Interviewer: This site is the end of a helix and its neighbouring loops and strand, where charged side chains, exposed backbone and hydrophobic patches lie close together. How does an antibody Fv cover such a surface while satisfying the polar groups it buries?

The target is a bacterial HTH HARE-type domain-containing protein: MTLHEAIIKLLKEKGTPMTTTEIANALNENKWYLKKDKSEITPFQIHGRTKNYDKLFRRLGNTVYLVTD

The starting Fv is: VH: EVQLVQSGAEVKKPGSSVKVSCKASGGTFRRSKFSWVRQAPGQGLEWMGVINLRIGLINYAQKFQGRVTITADESTSTAYMELSSLRSEDTAVYYCARWLMETPPSSPYYWGQGTLVTVSS VL: NFMLTQPHSVSESPGKTVTISCTRSSGSILPLFLQWYQQRPGSAPTTVIYEGSNRPSGVPDRFSGSIDSSSNSASLTISGLKTEDEADYYCQSQDINRGAEVFGGGTKLTVL

Backbone model:
């Protein structure tokens, strides 16, 4: 699964908005997404991906929301 | 196998309260989200609220805010919904529905059999 | 806040195919958050589709779900209709920003 798909799935399972740090920590723990080099996922990477997918995500500070409007 | 067994039908007077139980089996109880949904005679499904046991979050539909209390008891693997200040319009079948947040990582909602609550004078 | 709109009723003959729509009023309809429930008269709902297109174990493959992002809608398709498919059908989604669940108004399927 892609990183943005993993983020959406995590938001669904959490049931609330999450910070970029919370998302990174959860994905490193559950391994739903693995980088090619198998390095840790960083909050910076989560920030960049959610910014690039602005049809799906909105951020307020470090907190990631799903677009509902 | 995931199963939800609800408490039996109840007849209540206006102004009283009802507490419906939903005993869950299968899976890890704490990795559950329990929704409560009611259905008045001849009507659709109406969401009342949810408890997310994994994160300790409880949310109520605005219509029921102040009258509904959703709780859970891990030691008995049972979720509860209590509705106070009952009116005749609260006559409905009350359902619990469980979403299990473990292996497999993707699962459907599982539904209890429903509990008929009749509010009559 | 968003609503899910379904037709009040649909009907079709045995052996034919029916499609039930579910349109989200605002924001994008997402497969991961979209379920379909069947409720036969006098019975509790049961899940027939979850996460847009997945069937739980025991649900016949003549039940299928799809998402059309251009119309912001989901569809439940039932092929080879049987009289036992006569039921009410509900779509449901999650609003994770509010921690809430949203149900469509339901569709009564009549198999004539």
């Amino acid at each position: 699964m892609t990183l943005h798909e993993a983020i959406i799935k995590l938001l669904k399972e959490k049931g609330t908005p999450m910070t970029t740090t919370e998302i990174a920590n959860a994905l490193n723990e559950n391994k739903w997404y693995l980088k090619k080099d198998k390095s840790e996922i960083t909050p910076f990477q989560i920030h960049g991906r959610t910014k690039n997918y602005d049809k799906l995500f909105r951020r307020l500070g470090n907190t990631v929301y799903l677009v509902t409007d | 196998e995931v199963q939800l067994v609800q408490s039996g039908a109840e007849v209540k007077k206006p102004g009283s309260s009802v507490k419906v139980s939903c005993k869950a089996s299968g899976g890890t109880f704490r990795r559950s989200k329990f929704s409560w949904v009611r259905q008045a005679p001849g009507q659709g499904l109406e969401w009342m609220g949810v408890i997310n046991l994994r994160i300790g979050l409880i949310n109520y539909a605005q219509k029921f805010q102040g009258r509904v209390t959703i709780t859970a008891d891990e030691s008995t693997s049972t979720a509860y919904m209590e509705l106070s200040s009952l009116r005749s319009e609260d006559t409905a079948v009350y359902y619990c529905a469980r979403w299990l947040m473990e292996t497999p990582p993707s699962s459907p909602y599982y539904w209890g059999q429903g509990t008929l609550v009749t509010v009559s004078s | 806040n968003f609503m899910l709109t379904q037709p009040h009723s649909v009907s079709e003959s045995p052996g034919k195919t029916v499609t039930i729509s579910c349109t989200r009023s605002s924001g994008s309809i997402l497969p991961l958050f979209l379920q379909w429930y069947q409720q036969r008269p006098g019975s509790a709902p049961t899940t027939v589709i979850y996460e847009g297109s997945n069937r739980p174990s025991g649900v016949p493959d003549r039940f299928s779900g799809s998402i059309d992002s251009s119309s912001n809608s989901a569809s439940l398709t039932i092929s080879g209709l049987k009289t036992e498919d006569e039921a009410d059908y509900y779509c449901q989604s999650q609003d994770i920003n509010r921690g809430a669940e949203v149900f469509g108004g339901g569709t009564k399927l009549t198999v004539l």

Designer: Every structure and binding change I describe is a computed prediction rather than a measurement. Numbering runs sequentially along each chain, without an antibody scheme.

Interviewer: Light-chain F33, in CDR-L1, rests against target I8, K12 and L66. Before I put F33->Y on the order sheet, does it hurt binding?

Designer: Yes, predicted binding suffers. The candidate has no reliable pose, so I can only infer that the added hydroxyl suits this largely hydrophobic patch poorly.

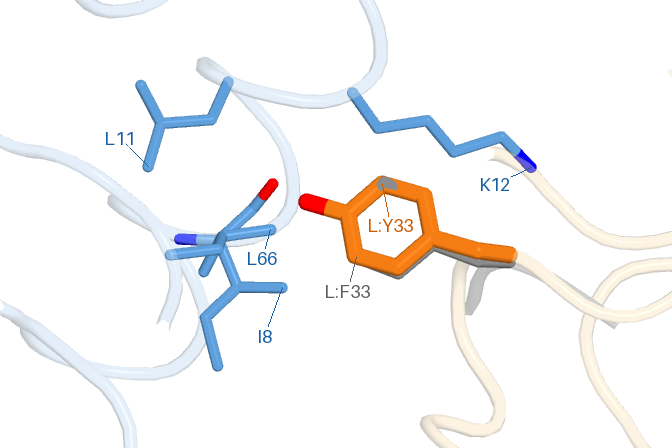
Light-chain F33->Y is overlaid on the earlier pose, with the old side chain gray, the new one orange, and target I8, L11, K12 and L66 blue. Dashes in these pictures mark polar contacts in a single prediction; some don't hold up in repeat predictions, and the text doesn't count them.

Interviewer: Light-chain S26, also in CDR-L1, just grazes target T68. Does binding survive S26->I intact?

Designer: Yes, it is predicted to stay about the same. Isoleucine also only brushes T68, probably too peripheral to bury much surface. Light-chain I96 and N97 add contacts with target K12 and T68 respectively, without evident benefit, so serine stays.

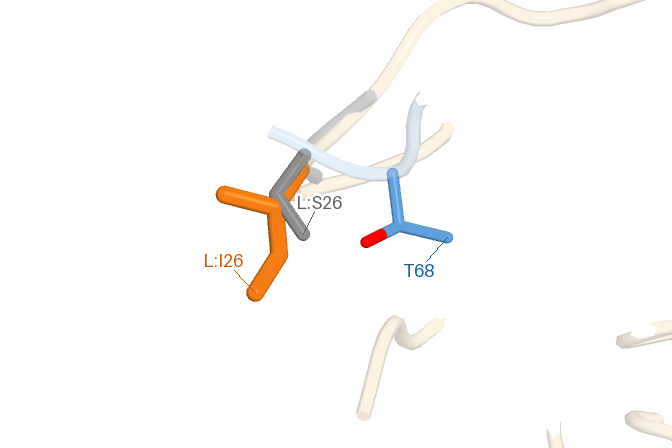
Light-chain S26->I is shown beside target T68.

Interviewer: Light-chain I96, in CDR-L3, nestles against target L11, G15 and L66. Consider I96->F. Does it raise, lower or preserve binding?

Designer: It lowers predicted binding. The new contacts are uncertain, but a rigid ring may be too large for this recess.

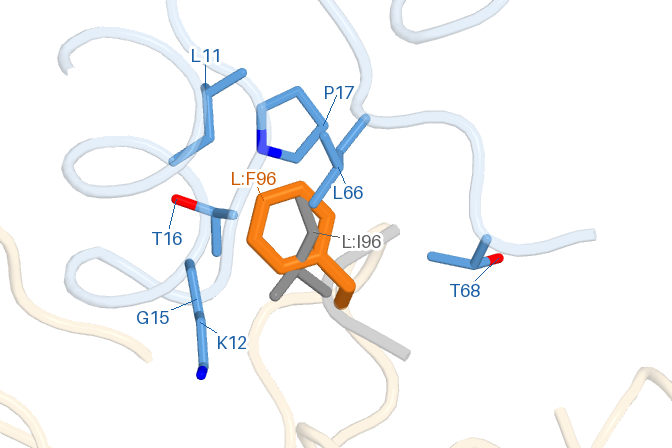
Light-chain I96->F appears among target L11, G15, T16 and L66.

Interviewer: Light-chain L32, in CDR-L1, lies against target I8 and K9, and its backbone hydrogen-bonds to target K12. Is binding diminished in the L32->F candidate?

Designer: Yes, the model has it diminished, with no dependable placement. Leucine's smaller, branched shape plausibly fits the helix surface better than a flat ring.

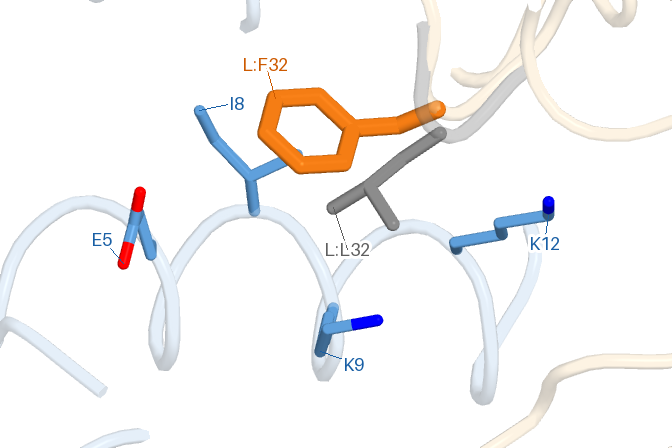
Light-chain L32->F is drawn with target E5, I8, K9 and K12.

Interviewer: Light-chain N97, in CDR-L3, touches target Y65 and hydrogen-bonds to the backbone of target L66. Can N97->M out-bind the working design?

Designer: No, it is predicted to fall short, and its pose is unresolved. Methionine cannot reproduce the amide's hydrogen bond to the strand, which may account for the loss.

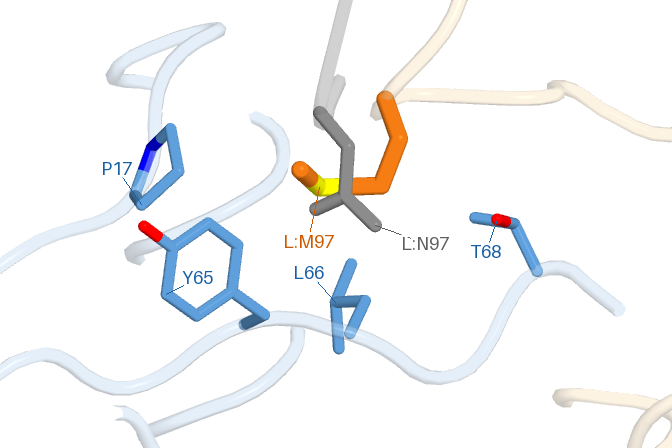
Light-chain N97->M is shown near target P17, Y65, L66 and T68.

Interviewer: Heavy-chain K33, in CDR-H1, makes no consistent contact with the target. Does K33->R strengthen the antibody's hold?

Designer: Yes, it strengthens predicted binding and enters the working design. Arginine lightly reaches target K12 and G15. Its broad guanidinium group could offer hydrogen bonds to the backbone there, though such faint contacts do not establish the reason.

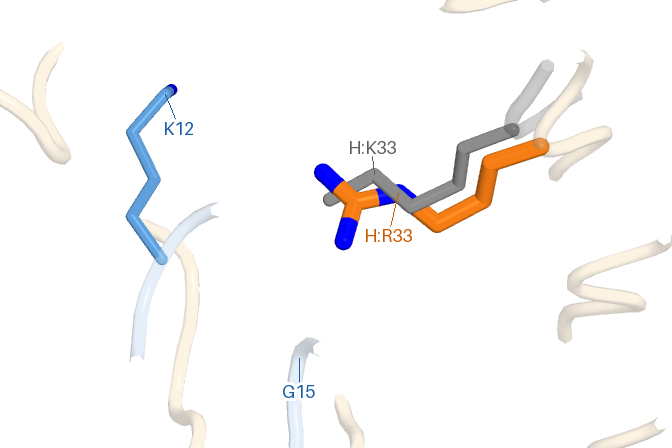
Heavy-chain K33->R appears beside target K12 and G15.

Interviewer: Light-chain G27, in CDR-L1, shares a backbone-to-backbone hydrogen bond with target T68. Before I order G27->L, does it hurt binding?

Designer: Yes, computed binding suffers. Leucine leans on target T68 and D69, but the backbone bond disappears, perhaps because it needs glycine's flexibility. Heavy-chain R33 gains a bond to the backbone of target K12, while also coming close to that lysine's like charge.

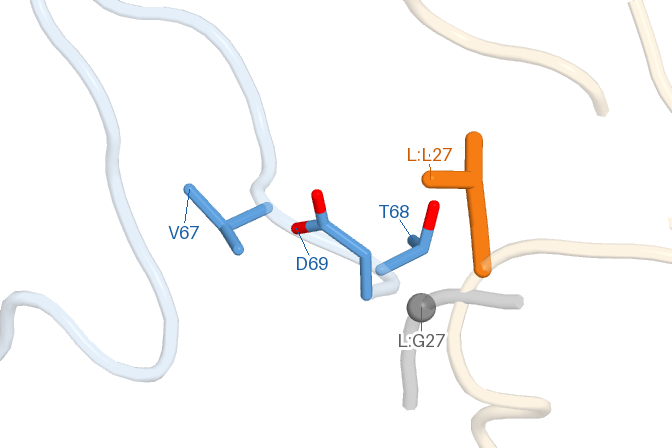
Light-chain G27->L is drawn with target V67, T68 and D69.

Interviewer: Heavy-chain W99, in CDR-H3, lies across target K12 and E13. Does binding survive W99->R intact?

Designer: No, it weakens sharply in the prediction, and no trustworthy pose emerges. Charged residues have hydrocarbon stems that an indole can cover. Arginine probably sacrifices that cover and brings positive charge near K12.

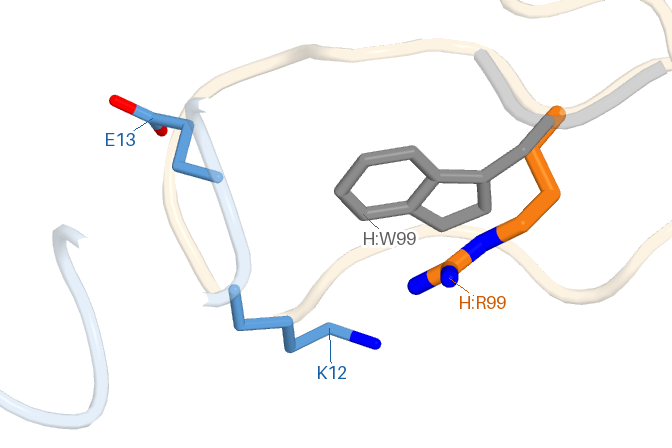
Heavy-chain W99->R is overlaid on the earlier pose beside target K12 and E13.

Interviewer: In the working design, light-chain I96 touches target L11, G15, T16 and L66. Does I96->Q raise, lower or preserve binding?

Designer: It greatly lowers modelled binding. Without a settled pose, I can only suggest that glutamine pushes a polar amide into a recess where it finds no partners.

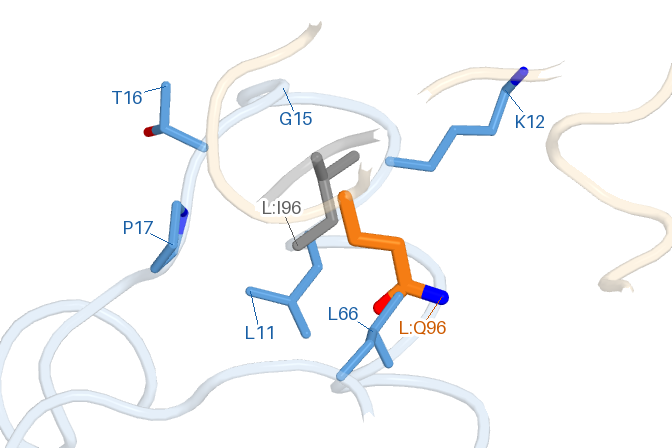
Light-chain I96->Q is superimposed on the earlier pose among target L11, G15, T16 and L66.

Interviewer: Light-chain N97 still meets target Y65 and bonds to the backbone of target L66. Is binding diminished with N97->Y?

Designer: Yes, predicted binding is severely diminished, and the contacts cannot be assigned. Like methionine, tyrosine is larger and lacks the amide, suggesting that this strand favors a short hydrogen-bonding partner.

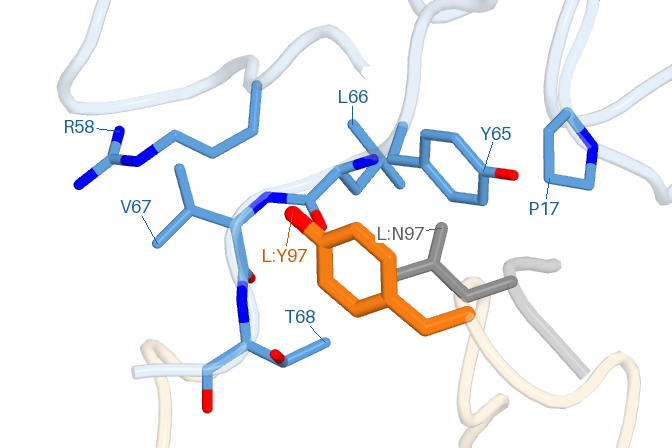
Light-chain N97->Y is laid onto the earlier pose near target P17, Y65, L66 and T68.

Interviewer: Light-chain F33 still sits against target I8, K12 and L66. With heavy-chain R33 now present, can light-chain F33->Y out-bind the working design?

Designer: No, it falls far short in the model, again without a reliable pose. Losing in both backgrounds suggests that the hydroxyl lacks either room or a partner here.

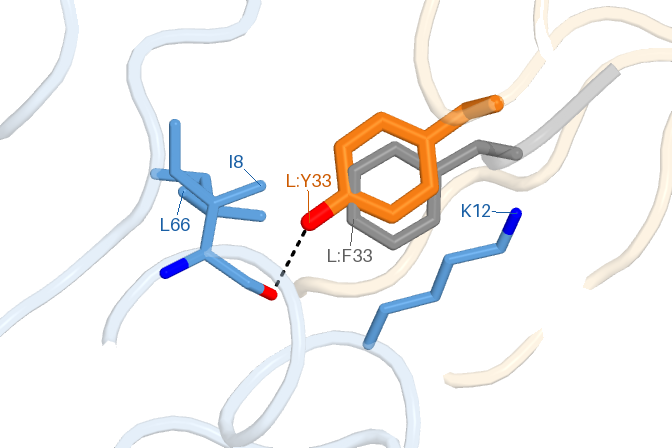
Light-chain F33->Y is shown with target I8, K12 and L66.

Interviewer: Light-chain Q94, in CDR-L3, hydrogen-bonds to the backbone of target K12. Does Q94->E strengthen the hold?

Designer: No, predicted binding gets weaker. Glutamate forms a salt bridge with K12 but cannot donate the backbone bond. Heavy-chain L57 also loses target T16, and light-chain I96 loses target L11. Since light-chain E51 already pairs with K12, another acid may add too little to repay those losses.

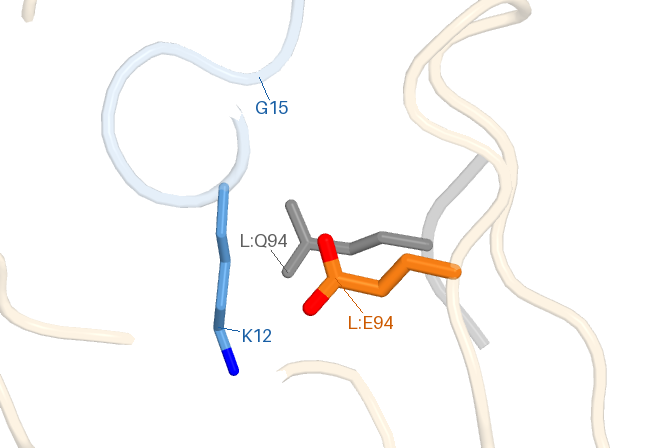
Light-chain Q94->E appears beside target K12 and G15.

Interviewer: Heavy-chain R54, in CDR-H2, forms a salt bridge with target E13. Before R54->K goes on the order sheet, does it hurt binding?

Designer: No, it is actually predicted to help, and it joins the working design. Lysine keeps the salt bridge and also settles against E13. The shorter side chain may bring the same charge into a snugger fit.

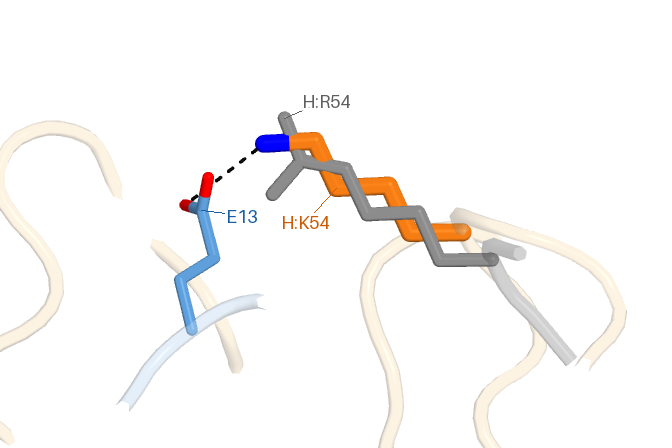
Heavy-chain R54->K is drawn with target E13.

Interviewer: Light-chain Q94 now hydrogen-bonds to both the backbone and side chain of target K12. Does binding survive Q94->F intact?

Designer: No, computed binding weakens greatly, leaving the pose uncertain. Phenylalanine can make neither bond, and its ring probably crowds the residues around K12.

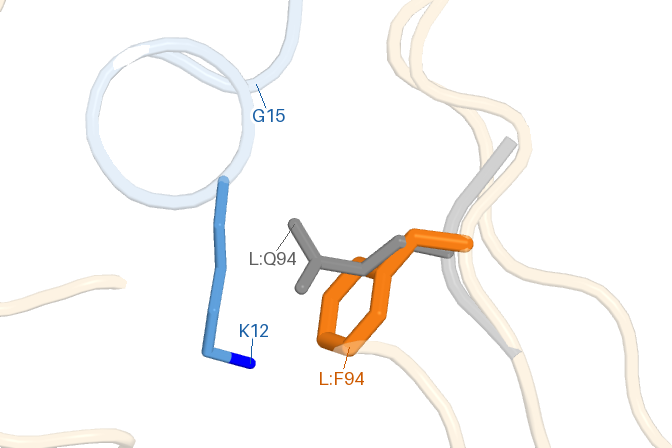
Light-chain Q94->F is overlaid on the earlier pose near target K12 and G15.

Interviewer: Consider light-chain Q94->L, replacing that same glutamine bonded to target K12. Does it raise, lower or preserve binding?

Designer: It roughly preserves predicted binding, so glutamine stays. Leucine rests against K12, and light-chain I96 gains target P17, while light-chain E51 loses its packing against K12. Apparently a well-sized nonpolar contact can replace the hydrogen bonds, which points to bulk as phenylalanine's problem.

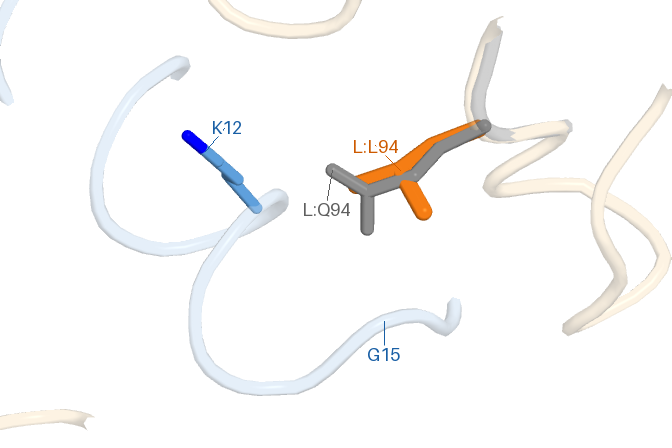
Light-chain Q94->L is shown beside target K12 and G15.

Interviewer: Heavy-chain I55, in CDR-H2, leans on target K14. Is binding diminished in the I55->W candidate?

Designer: No, predicted binding is greatly enhanced, and the edit is carried forward. Tryptophan spans target L10, K14, M18 and A26 and hydrogen-bonds to target E13. The likely advantage is that an indole covers hydrophobic surface beyond isoleucine's reach while supplying a polar partner.

Elsewhere, heavy-chain R33 bonds to the backbone of target E13, the heavy-chain P105 backbone bonds to target K9, and heavy-chain L57 shifts from target T16 to K14. At target K12, light-chain E51 loses its packing and light-chain Q94 its bond to the side chain.

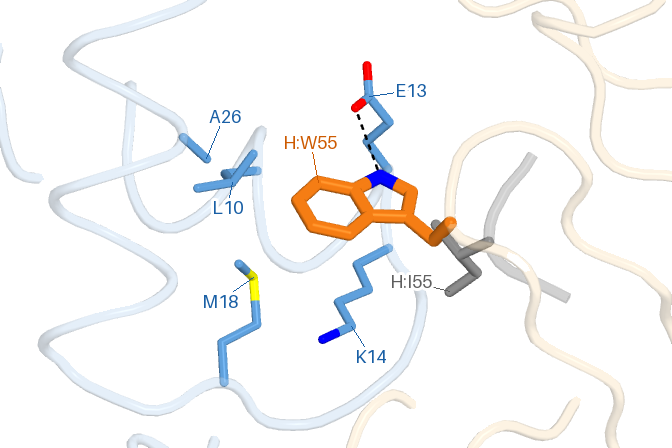
Heavy-chain I55->W appears among target L10, E13, K14, M18 and A26.

Interviewer: Light-chain I96 still contacts target L11, G15, T16 and L66. Can I96->S out-bind the working design?

Designer: No, the prediction is about a tie, so isoleucine stays. Serine gives up the packing but makes a backbone-to-backbone bond with T16. Heavy-chain W55 adds packing against target E13, heavy-chain T103 bonds to target W32, and light-chain N97 reaches target P17. These may compensate. Given the phenylalanine and glutamine results in earlier backgrounds, compactness may matter more here than hydrophobicity.

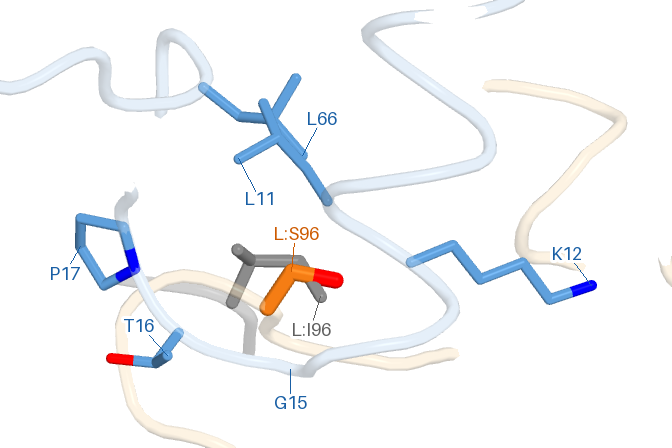
Light-chain I96->S is drawn with target L11, G15, T16, P17 and L66.

Interviewer: Which design comes out best overall?

Designer: The one carrying heavy-chain K33->R, R54->K and I55->W, with the light chain unchanged. It ranks far above the start in predicted binding, and its interface is modelled with confidence.

Its sequence is: VH: EVQLVQSGAEVKKPGSSVKVSCKASGGTFRRSRFSWVRQAPGQGLEWMGVINLKWGLINYAQKFQGRVTITADESTSTAYMELSSLRSEDTAVYYCARWLMETPPSSPYYWGQGTLVTVSS VL: NFMLTQPHSVSESPGKTVTISCTRSSGSILPLFLQWYQQRPGSAPTTVIYEGSNRPSGVPDRFSGSIDSSSNSASLTISGLKTEDEADYYCQSQDINRGAEVFGGGTKLTVL

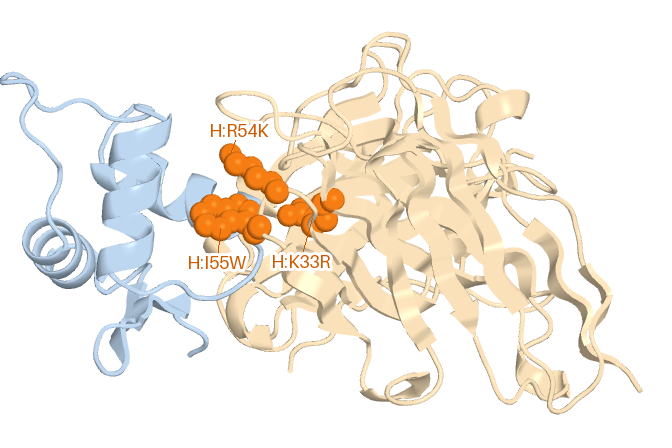
The whole complex shows the target pale blue, the binder pale orange, and side chains that differ from the start as orange spheres.

Interviewer: What does this target want from a binder?

Designer: The predictions favor surrounding the helix end at target K12, E13 and K14 with both packing and polar partners. That means tryptophans at heavy-chain 55 and 99 for broad cover, with heavy-chain K54 and light-chain E51 pairing with target E13 and K12 respectively. Heavy-chain R33 and N52 supply hydrogen bonds to the exposed backbone.

On the light chain, they favor close fit: leucine at 32, phenylalanine at 33, and glycine at 27 and asparagine at 97 for bonds to the target backbone. Light-chain 94 accepts a medium, uncharged residue such as glutamine or leucine, and light-chain 96 a compact one, isoleucine or, at least alongside heavy-chain W55, serine.

They disfavor aromatic rings at light-chain 32, 94, 96 and 97, a hydroxyl on light-chain F33, glutamine at light-chain 96, and arginine in place of heavy-chain W99. Even a new salt bridge, as glutamate makes at light-chain 94, can come with weaker predicted binding when other contacts are lost.